Designing a minibinder against pre-mRNA-splicing factor 38

The target is pre-mRNA-splicing factor 38 from Pleistophoridae.

Target sequence: MLIYRLFSNPIKEKIFKSPYFKEIRTYDLNQTITEAQQLSSIGSLVYGSPHQFICLLQKLESLNIGDSIILEKYHEALKGDNSSFVMFFVFYIRMTVRMKGDFEEIRRNLCSDESLINIIDENNEHYTITIKEMLNMLKNDRYVLGIFMKNV

Starting binder sequence: SEEEEAEREIEEAFVKEAEKLSKIVNAALKKLEEKAEEKSSGSGEEAEEAREERRKAFRELRHRLNNKIYDALEEAFNQ

In silico complex, binder last:
Amino acid sequence: MLIYRLFSNPIKEKIFKSPYFKEIRTYDLNQTITEAQQLSSIGSLVYGSPHQFICLLQKLESLNIGDSIILEKYHEALKGDNSSFVMFFVFYIRMTVRMKGDFEEIRRNLCSDESLINIIDENNEHYTITIKEMLNMLKNDRYVLGIFMKNV
Amino acid sequence: SEEEEAEREIEEAFVKEAEKLSKIVNAALKKLEEKAEEKSSGSGEEAEEAREERRKAFRELRHRLNNKIYDALEEAFNQ
Repeated sequence: MLIYRLFSNPIKEKIFKSPYFKEIRTYDLNQTITEAQQLSSIGSLVYGSPHQFICLLQKLESLNIGDSIILEKYHEALKGDNSSFVMFFVFYIRMTVRMKGDFEEIRRNLCSDESLINIIDENNEHYTITIKEMLNMLKNDRYVLGIFMKNV
Repeated sequence: SEEEEAEREIEEAFVKEAEKLSKIVNAALKKLEEKAEEKSSGSGEEAEEAREERRKAFRELRHRLNNKIYDALEEAFNQ
């Protein structure tokens, strides 16, 4: 089975060079999840610099965590009230080709969820959308949150 | 398999080219938005609402154009 990368090499280079990623480079799973729990927004490149969100996603990929553990942590995140933390797992699952079926189940379960997600765009502008809206974009669009989604 | 690896490499190439074009388009949209801001005037609540509507419109345009970039690349490659 091929290992699929979450991010393209140009984006990964920006992540690896960032001071934040150098700080989290050696984190284990629990440390990575603890950091993701602190997210108050999501984003990708903000003025060309990587948001903590994509740095943590890249870190999670590097840990090579089993799918069942990822799903367990996702379900634990759903019990809380942090939409950015929930989206951390949703993006990981959407961008992981072998978890396509799990993403479809997430869509079915959250299709009416109007909880707000705080977003910072590439121009450092803050706005919100609902989980419902984000899931529709993750399913239907190839450019989401400044990231080109891999085919699933 | 060799077929799966080839498809992955092709998709990575698509994403790479799409990202290059995206940078160009996003820079052009930012310049256009800056010109629109220069023409706007005024202060107060109505002026701020107009600026927010403009930011939303450019954000939506950026989203649509970047999706069309990928669609165009995919269509051209499959010729």

Every complex described here is a computed model, and every outcome is a prediction rather than a measurement.

The first design puts lysine in place of Arg59, a residue on the binder's second helix that forms a salt bridge with the target's Glu125 and rests against its Tyr127. Predicted binding is much weaker. No reliable pose emerges, suggesting that charge alone cannot replace arginine's broad, flat guanidinium group.

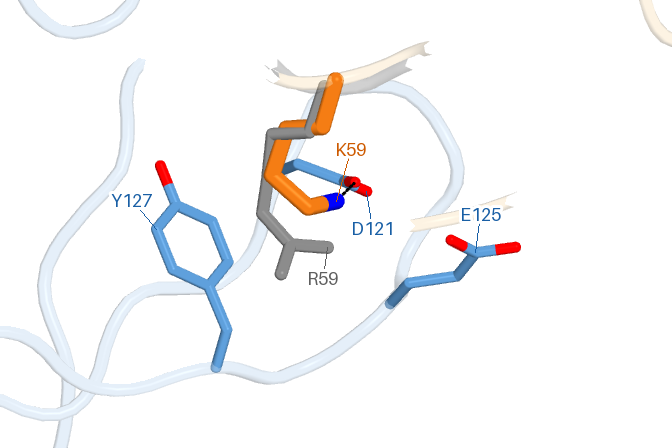
Lysine (orange) in place of Arg59 (gray), with target residues Asp121, Glu125 and Tyr127 (blue). Throughout, dashed lines are the polar contacts of just the one model drawn; a bond that most other predictions lack is treated as absent in the text.

On the starting binder's first helix, glutamate replaces Arg8, which touches the target's Tyr4, and aspartate replaces Glu12, which grazes its Arg5 and Lys150. Predicted affinity increases. The binder shifts, both new carboxylates pair with the target's Arg5, and Asp12 hydrogen-bonds to its Asn9. Better charge matching is the likely cause, though neither substitution can be credited alone. This design becomes the incumbent, the best so far and the basis for further substitutions.

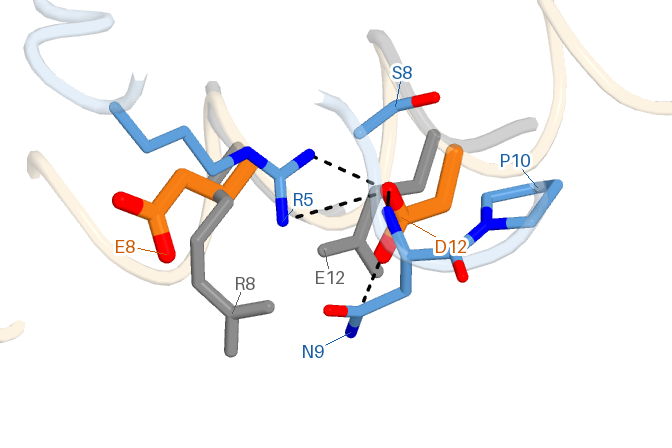
Glutamate and aspartate in place of Arg8 and Glu12, with the old binder overlaid on the new pose beside target Arg5, Ser8, Asn9 and Pro10.

Methionine next takes the place of Glu8, which holds the target's Arg5 by a salt bridge and a backbone hydrogen bond. The modelled interface deteriorates. Met8 settles against the target's Ile3 in a shifted pose, and binder Glu11 also loses Arg5. Nonpolar contact apparently cannot repay the lost ion pairs.

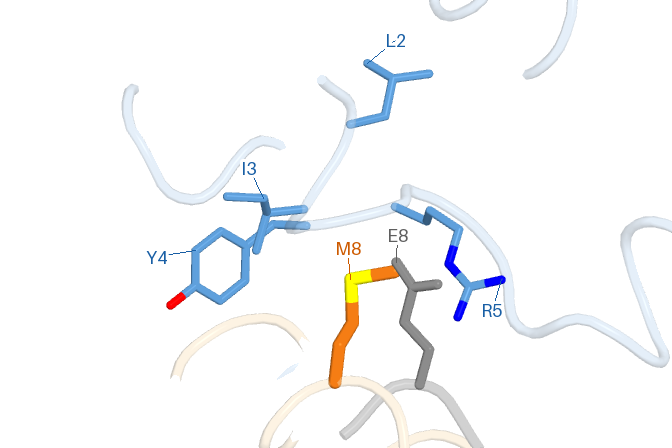
Methionine in place of Glu8, with target Leu2, Ile3, Tyr4 and Arg5.

Aspartate in place of Glu8 offers the target's Arg5 a different acidic partner. Predicted binding is weaker. Asp8 makes no lasting contact, probably because it is one methylene too short.

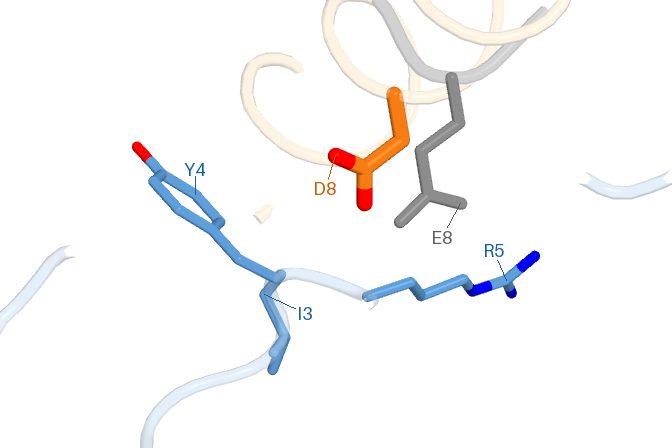
Aspartate in place of Glu8, with target Ile3, Tyr4 and Arg5.

Another design has aspartate in place of Glu3, tyrosine in place of Arg59 and methionine in place of Asn67. On the target, the original residues respectively brush Leu2, lie against Tyr127 and hydrogen-bond to the backbone of Arg142 and Tyr143. The predicted loss is large. Asp3 has no stable partner, while Tyr59 and Met67 still touch the target, but methionine cannot supply the amide's hydrogen bonds. That change, the missing arginine or both may be responsible.

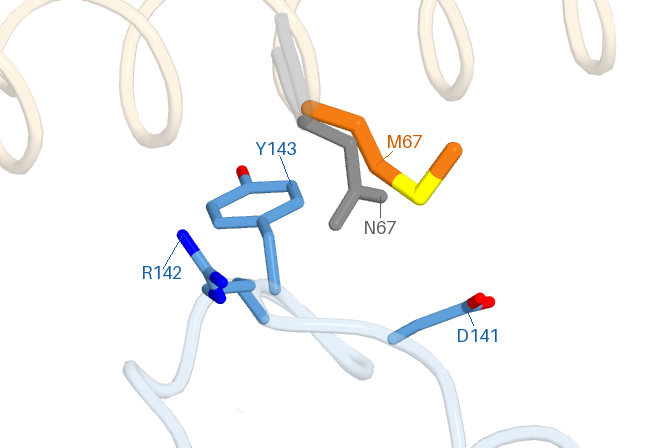
Methionine in place of Asn67, with target Asp141, Arg142 and Tyr143.

Along the first helix, glutamines replace Glu7 and Glu19, and isoleucine replaces Val15. Glu7 touches the target's Met1, Val15 meets its Ser8 and Pro10, and Glu19 pairs with its Lys14. Predicted affinity decreases. Ile15 reaches the target's Phe148 and Gln19 its Ile11, but Gln7 makes only glancing contact. The lost salt bridge may contribute.

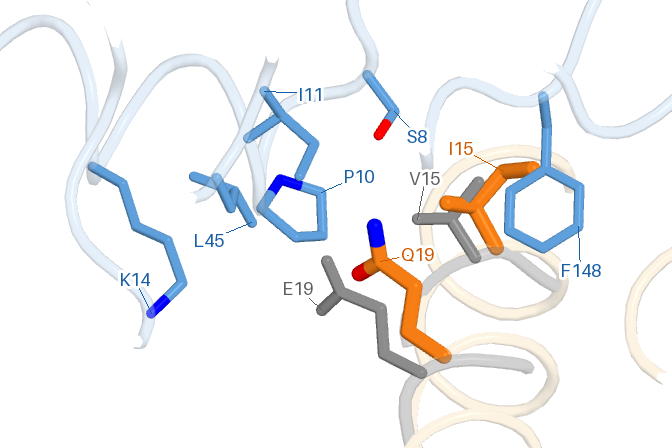
Isoleucine and glutamine in place of Val15 and Glu19, with target Ser8, Pro10, Ile11, Lys14, Leu45 and Phe148.

Tyrosine in place of Glu11 is combined with threonine in place of Asn67. The glutamate bridges the target's Arg5 and Lys150, and the asparagine bonds to its backbone. This is expected to be a much weaker binder. Tyr11 lies against the target's Phe148 and Thr67 hardly reaches its Tyr143, so each helix appears to lose a polar anchor.

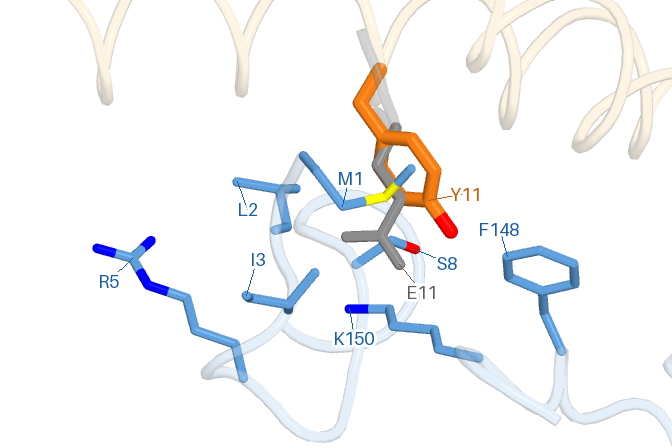
Tyrosine in place of Glu11, with target residues including Arg5, Phe148 and Lys150.

Glutamine is then tried in place of Arg59, which in the incumbent rests on the target's Tyr127. Predicted affinity decreases sharply, and the binder cannot be placed with confidence. A shorter, neutral amide seems a poor substitute beside this aromatic ring and its acidic neighbours.

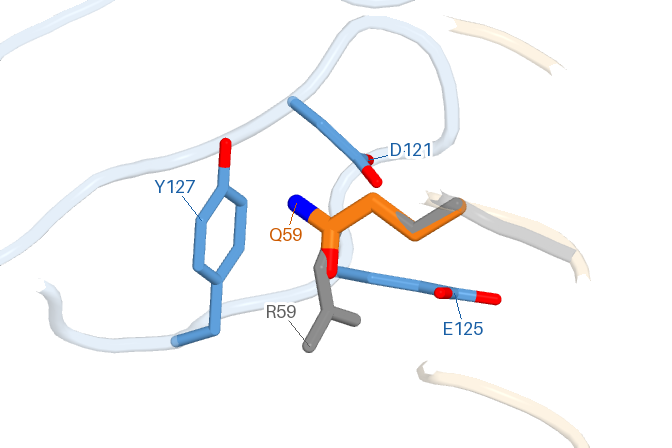
Glutamine in place of Arg59, overlaid on the earlier pose with target Asp121, Glu125 and Tyr127.

Further along the second helix, lysine replaces Tyr70, which lies against the target's Tyr143 and Phe148. The result is a predicted loss. Lys70 touches the same two rings, but a flexible, charged chain presumably suits them less well than another ring does.

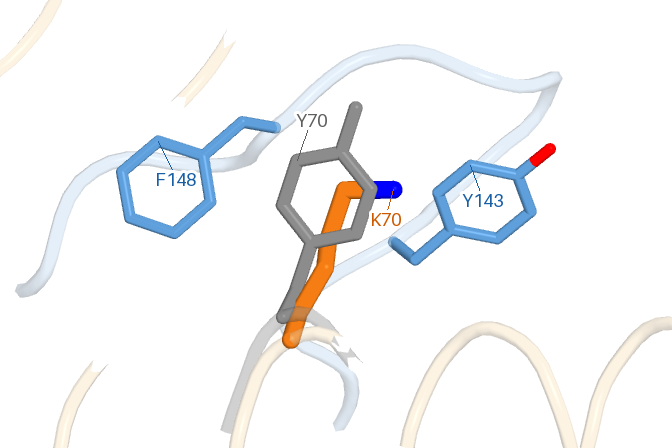
Lysine in place of Tyr70, with target Tyr143 and Phe148.

Valine goes in place of Ser22, a first-helix residue that skims the target's Tyr143. Predicted binding is stronger, and Val22 joins the incumbent. Its own contact remains marginal and does not explain the result. The effect may be indirect, since binder Glu7 gains a hydrogen bond to the target's Leu2 backbone and binder Asn26 gains one to its Glu122.

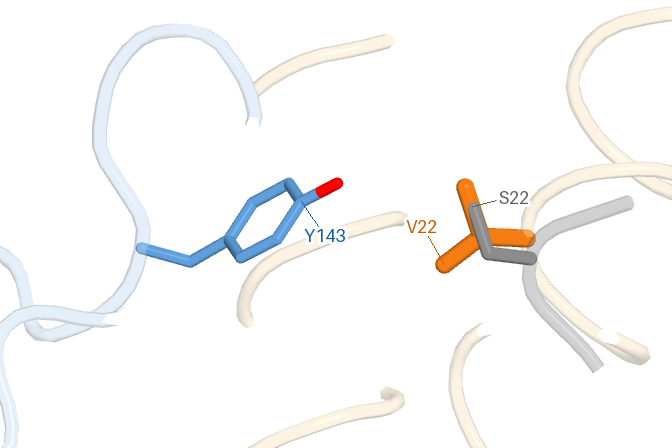
Valine in place of Ser22, with target Tyr143.

The next design has leucine in place of Phe14, lysine in place of Arg62 and tyrosine in place of Glu74. Phe14 touches the target's Phe148, while Arg62 and Glu74 pair with its Asp121 and Arg142, respectively. The modelled interface improves, and all three are carried forward. Leu14 keeps the same partner, Lys62 bridges both Asp121 and Glu122 of the target, and Tyr74 lies against its Met1 and Arg142. Binder Asp71 takes over the salt bridge to Arg142. Together the substitutions seem to add packing without sacrificing charge pairing.

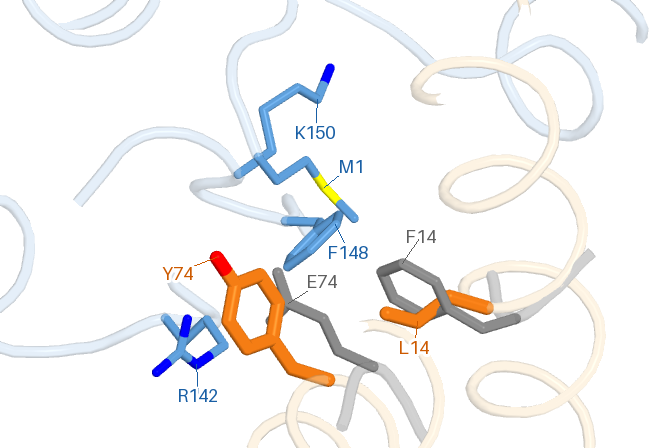
Tyrosine and leucine in place of Glu74 and Phe14, with target Met1, Arg142, Phe148 and Lys150.

Glutamine now stands in place of Glu11, the partner of the target's Arg5 and Lys150. A large predicted loss follows. Both salt bridges vanish, and binder Glu4, Glu8 and Leu14 lose contacts too. Because glutamine is nearly the same shape as glutamate, the charge is probably what matters.

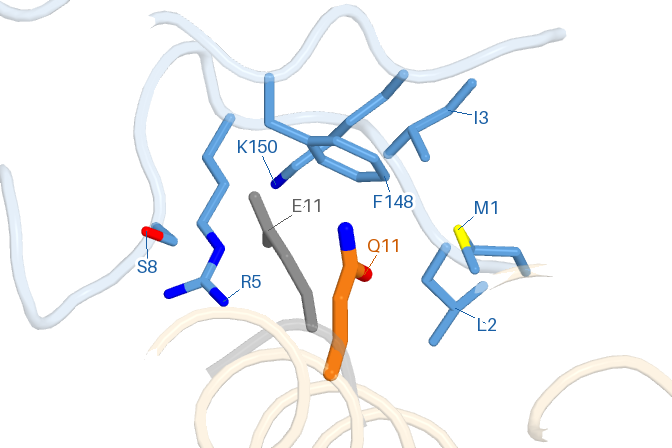
Glutamine in place of Glu11, with target residues including Arg5, Phe148 and Lys150.

Leucines replace Lys16, which touches the target's Pro10, and Glu19, now only in light contact with its Ile11, Lys14 and Leu45. Predicted binding is essentially unchanged, and the incumbent stays. Leu16 still meets the proline and Leu19 lies against the target's Ile11 and Phe148, but binder Glu11 and Leu14 lose Phe148. Packing appears to be redistributed with little net benefit.

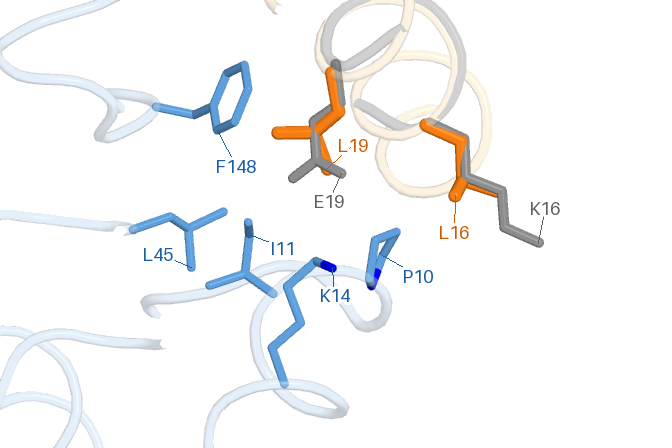
Leucines in place of Lys16 and Glu19, with target Pro10, Ile11, Lys14, Leu45 and Phe148.

Histidine takes the place of Asn26, which hydrogen-bonds from the first helix to the target's Glu122. Predicted affinity decreases. His26 keeps the bond, but binder Lys62 no longer packs against Glu122, perhaps because the ring crowds the site.

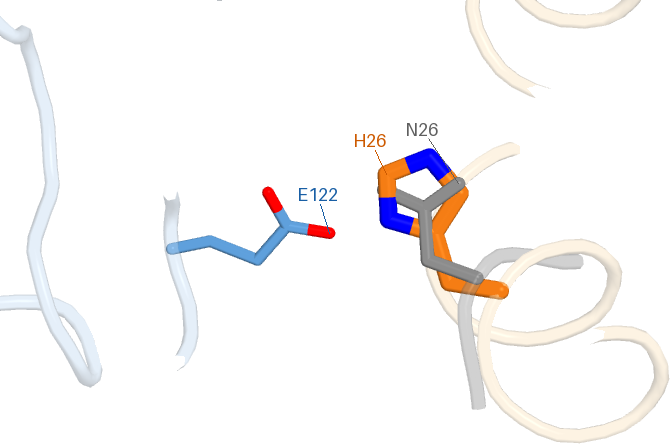
Histidine in place of Asn26, with target Glu122.

Lysine is tried in place of Glu11, between the target's Arg5 and Lys150. The modelled interface deteriorates markedly. Lys11 finds no steady partner, and binder Glu4, Glu7 and Glu8 lose contacts, consistent with repulsion between positive charges.

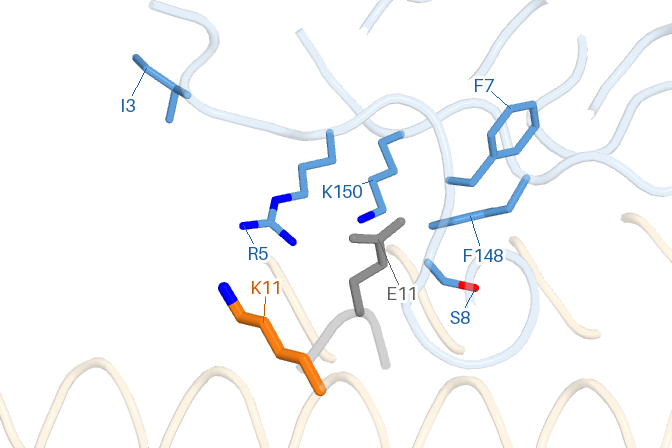
Lysine in place of Glu11, with target residues including Arg5, Ser8 and Lys150.

Glycine in place of the same bridging Glu11 comes with glutamine in place of Tyr74, which rests on the target's Met1 and Arg142. Predicted binding is far weaker. Gly11 makes no lasting contact and Gln74 only faint ones. Given the other results at position 11, the missing carboxylate could suffice, although the two effects are not separated.

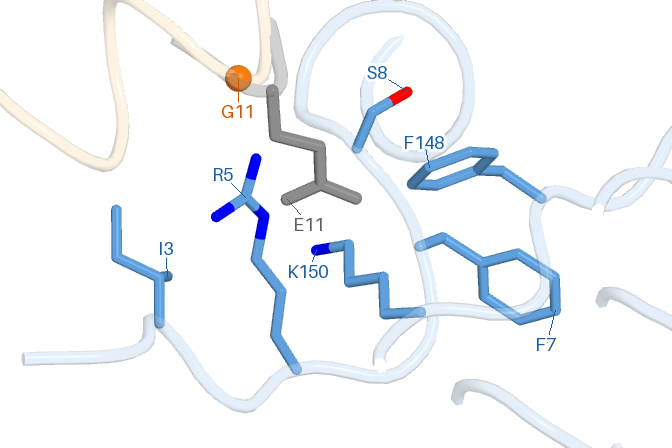
Glycine in place of Glu11, with target residues including Ile3, Arg5 and Lys150.

Lysines replace Glu4 and Arg59, which lie against the target's Tyr4 and Tyr127, respectively. The design is expected to be a weaker binder. Lys4 only grazes its tyrosine, whereas Lys59 keeps its own and pairs with the target's Asp121 and Glu125. Binder Glu33, however, comes close to the like-charged Glu125. Even with salt bridges, lysine shows no evident advantage at position 59, though Lys4 may share the cost.

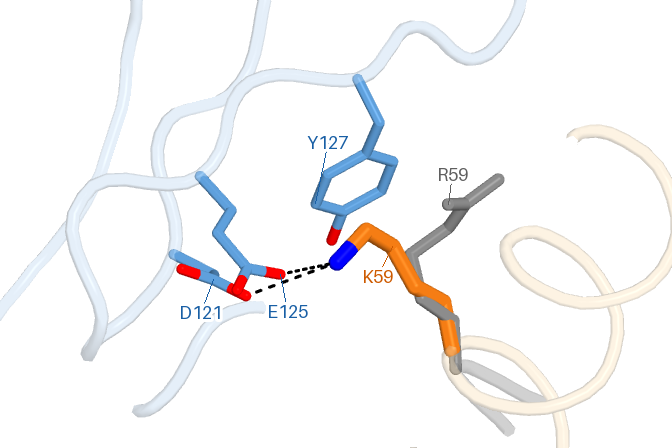
Lysine in place of Arg59, with target Asp121, Glu125 and Tyr127.

Histidines in place of Ile10 and Asn26 accompany tyrosine in place of Asn78. Ile10 rests on the target's Met1, Asn78 brushes it, and Asn26 bonds to the target's Glu122. There is a predicted loss. His26 retains the bond and Tyr78 skims the target's Ile3, but neither His10 nor binder Glu7 holds Met1. His26 was unfavorable alone, and the lost packing may add to its effect.

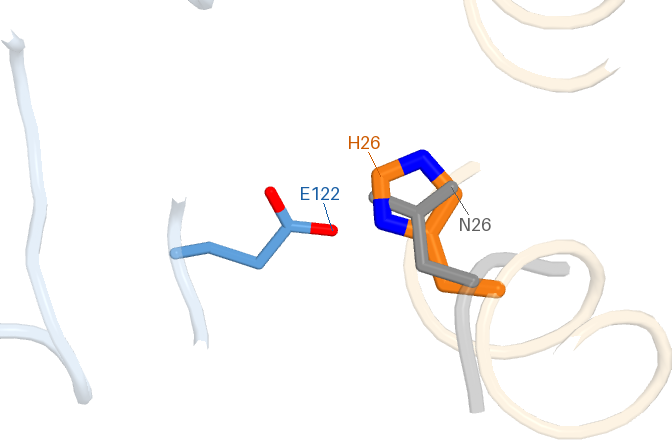
Histidine in place of Asn26, beside target Glu122.

The best design overall carries Glu8, Asp12, Leu14, Val22, Lys62 and Tyr74. Its predicted binding is much stronger than that of the starting binder, and its interface is modelled with confidence.

Final binder sequence: SEEEEAEEEIEDALVKEAEKLVKIVNAALKKLEEKAEEKSSGSGEEAEEAREERRKAFRELKHRLNNKIYDALYEAFNQ

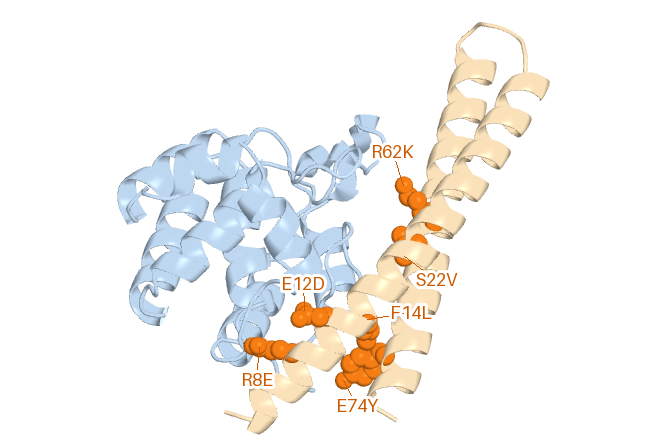
The whole final complex, with the target pale blue, the binder pale orange and side chains that differ from the start as orange spheres.

On the binder's first helix, the predictions favor an acidic cluster around the target's Arg5: glutamate at 8 for reach, aspartate at 12 and, above all, glutamate at 11, which also pairs with the target's Lys150. Nonpolar residues at 10, 14 and 15 cover the target's Met1, Pro10 and Phe148, while valine is preferred to serine at 22 and asparagine to histidine at 26.

On the second helix, they favor arginine at 59 against the target's Tyr127 and tyrosine at 70 against its Tyr143 and Phe148. Evidence from combined substitutions also supports lysine at 62 beside the target's Asp121 and Glu122, asparagine at 67 for backbone hydrogen bonds, and tyrosine at 74. They argue against removing or reversing the charge at 11, shortening or neutralizing Glu8, replacing Arg59, and trading these polar anchors for packing alone.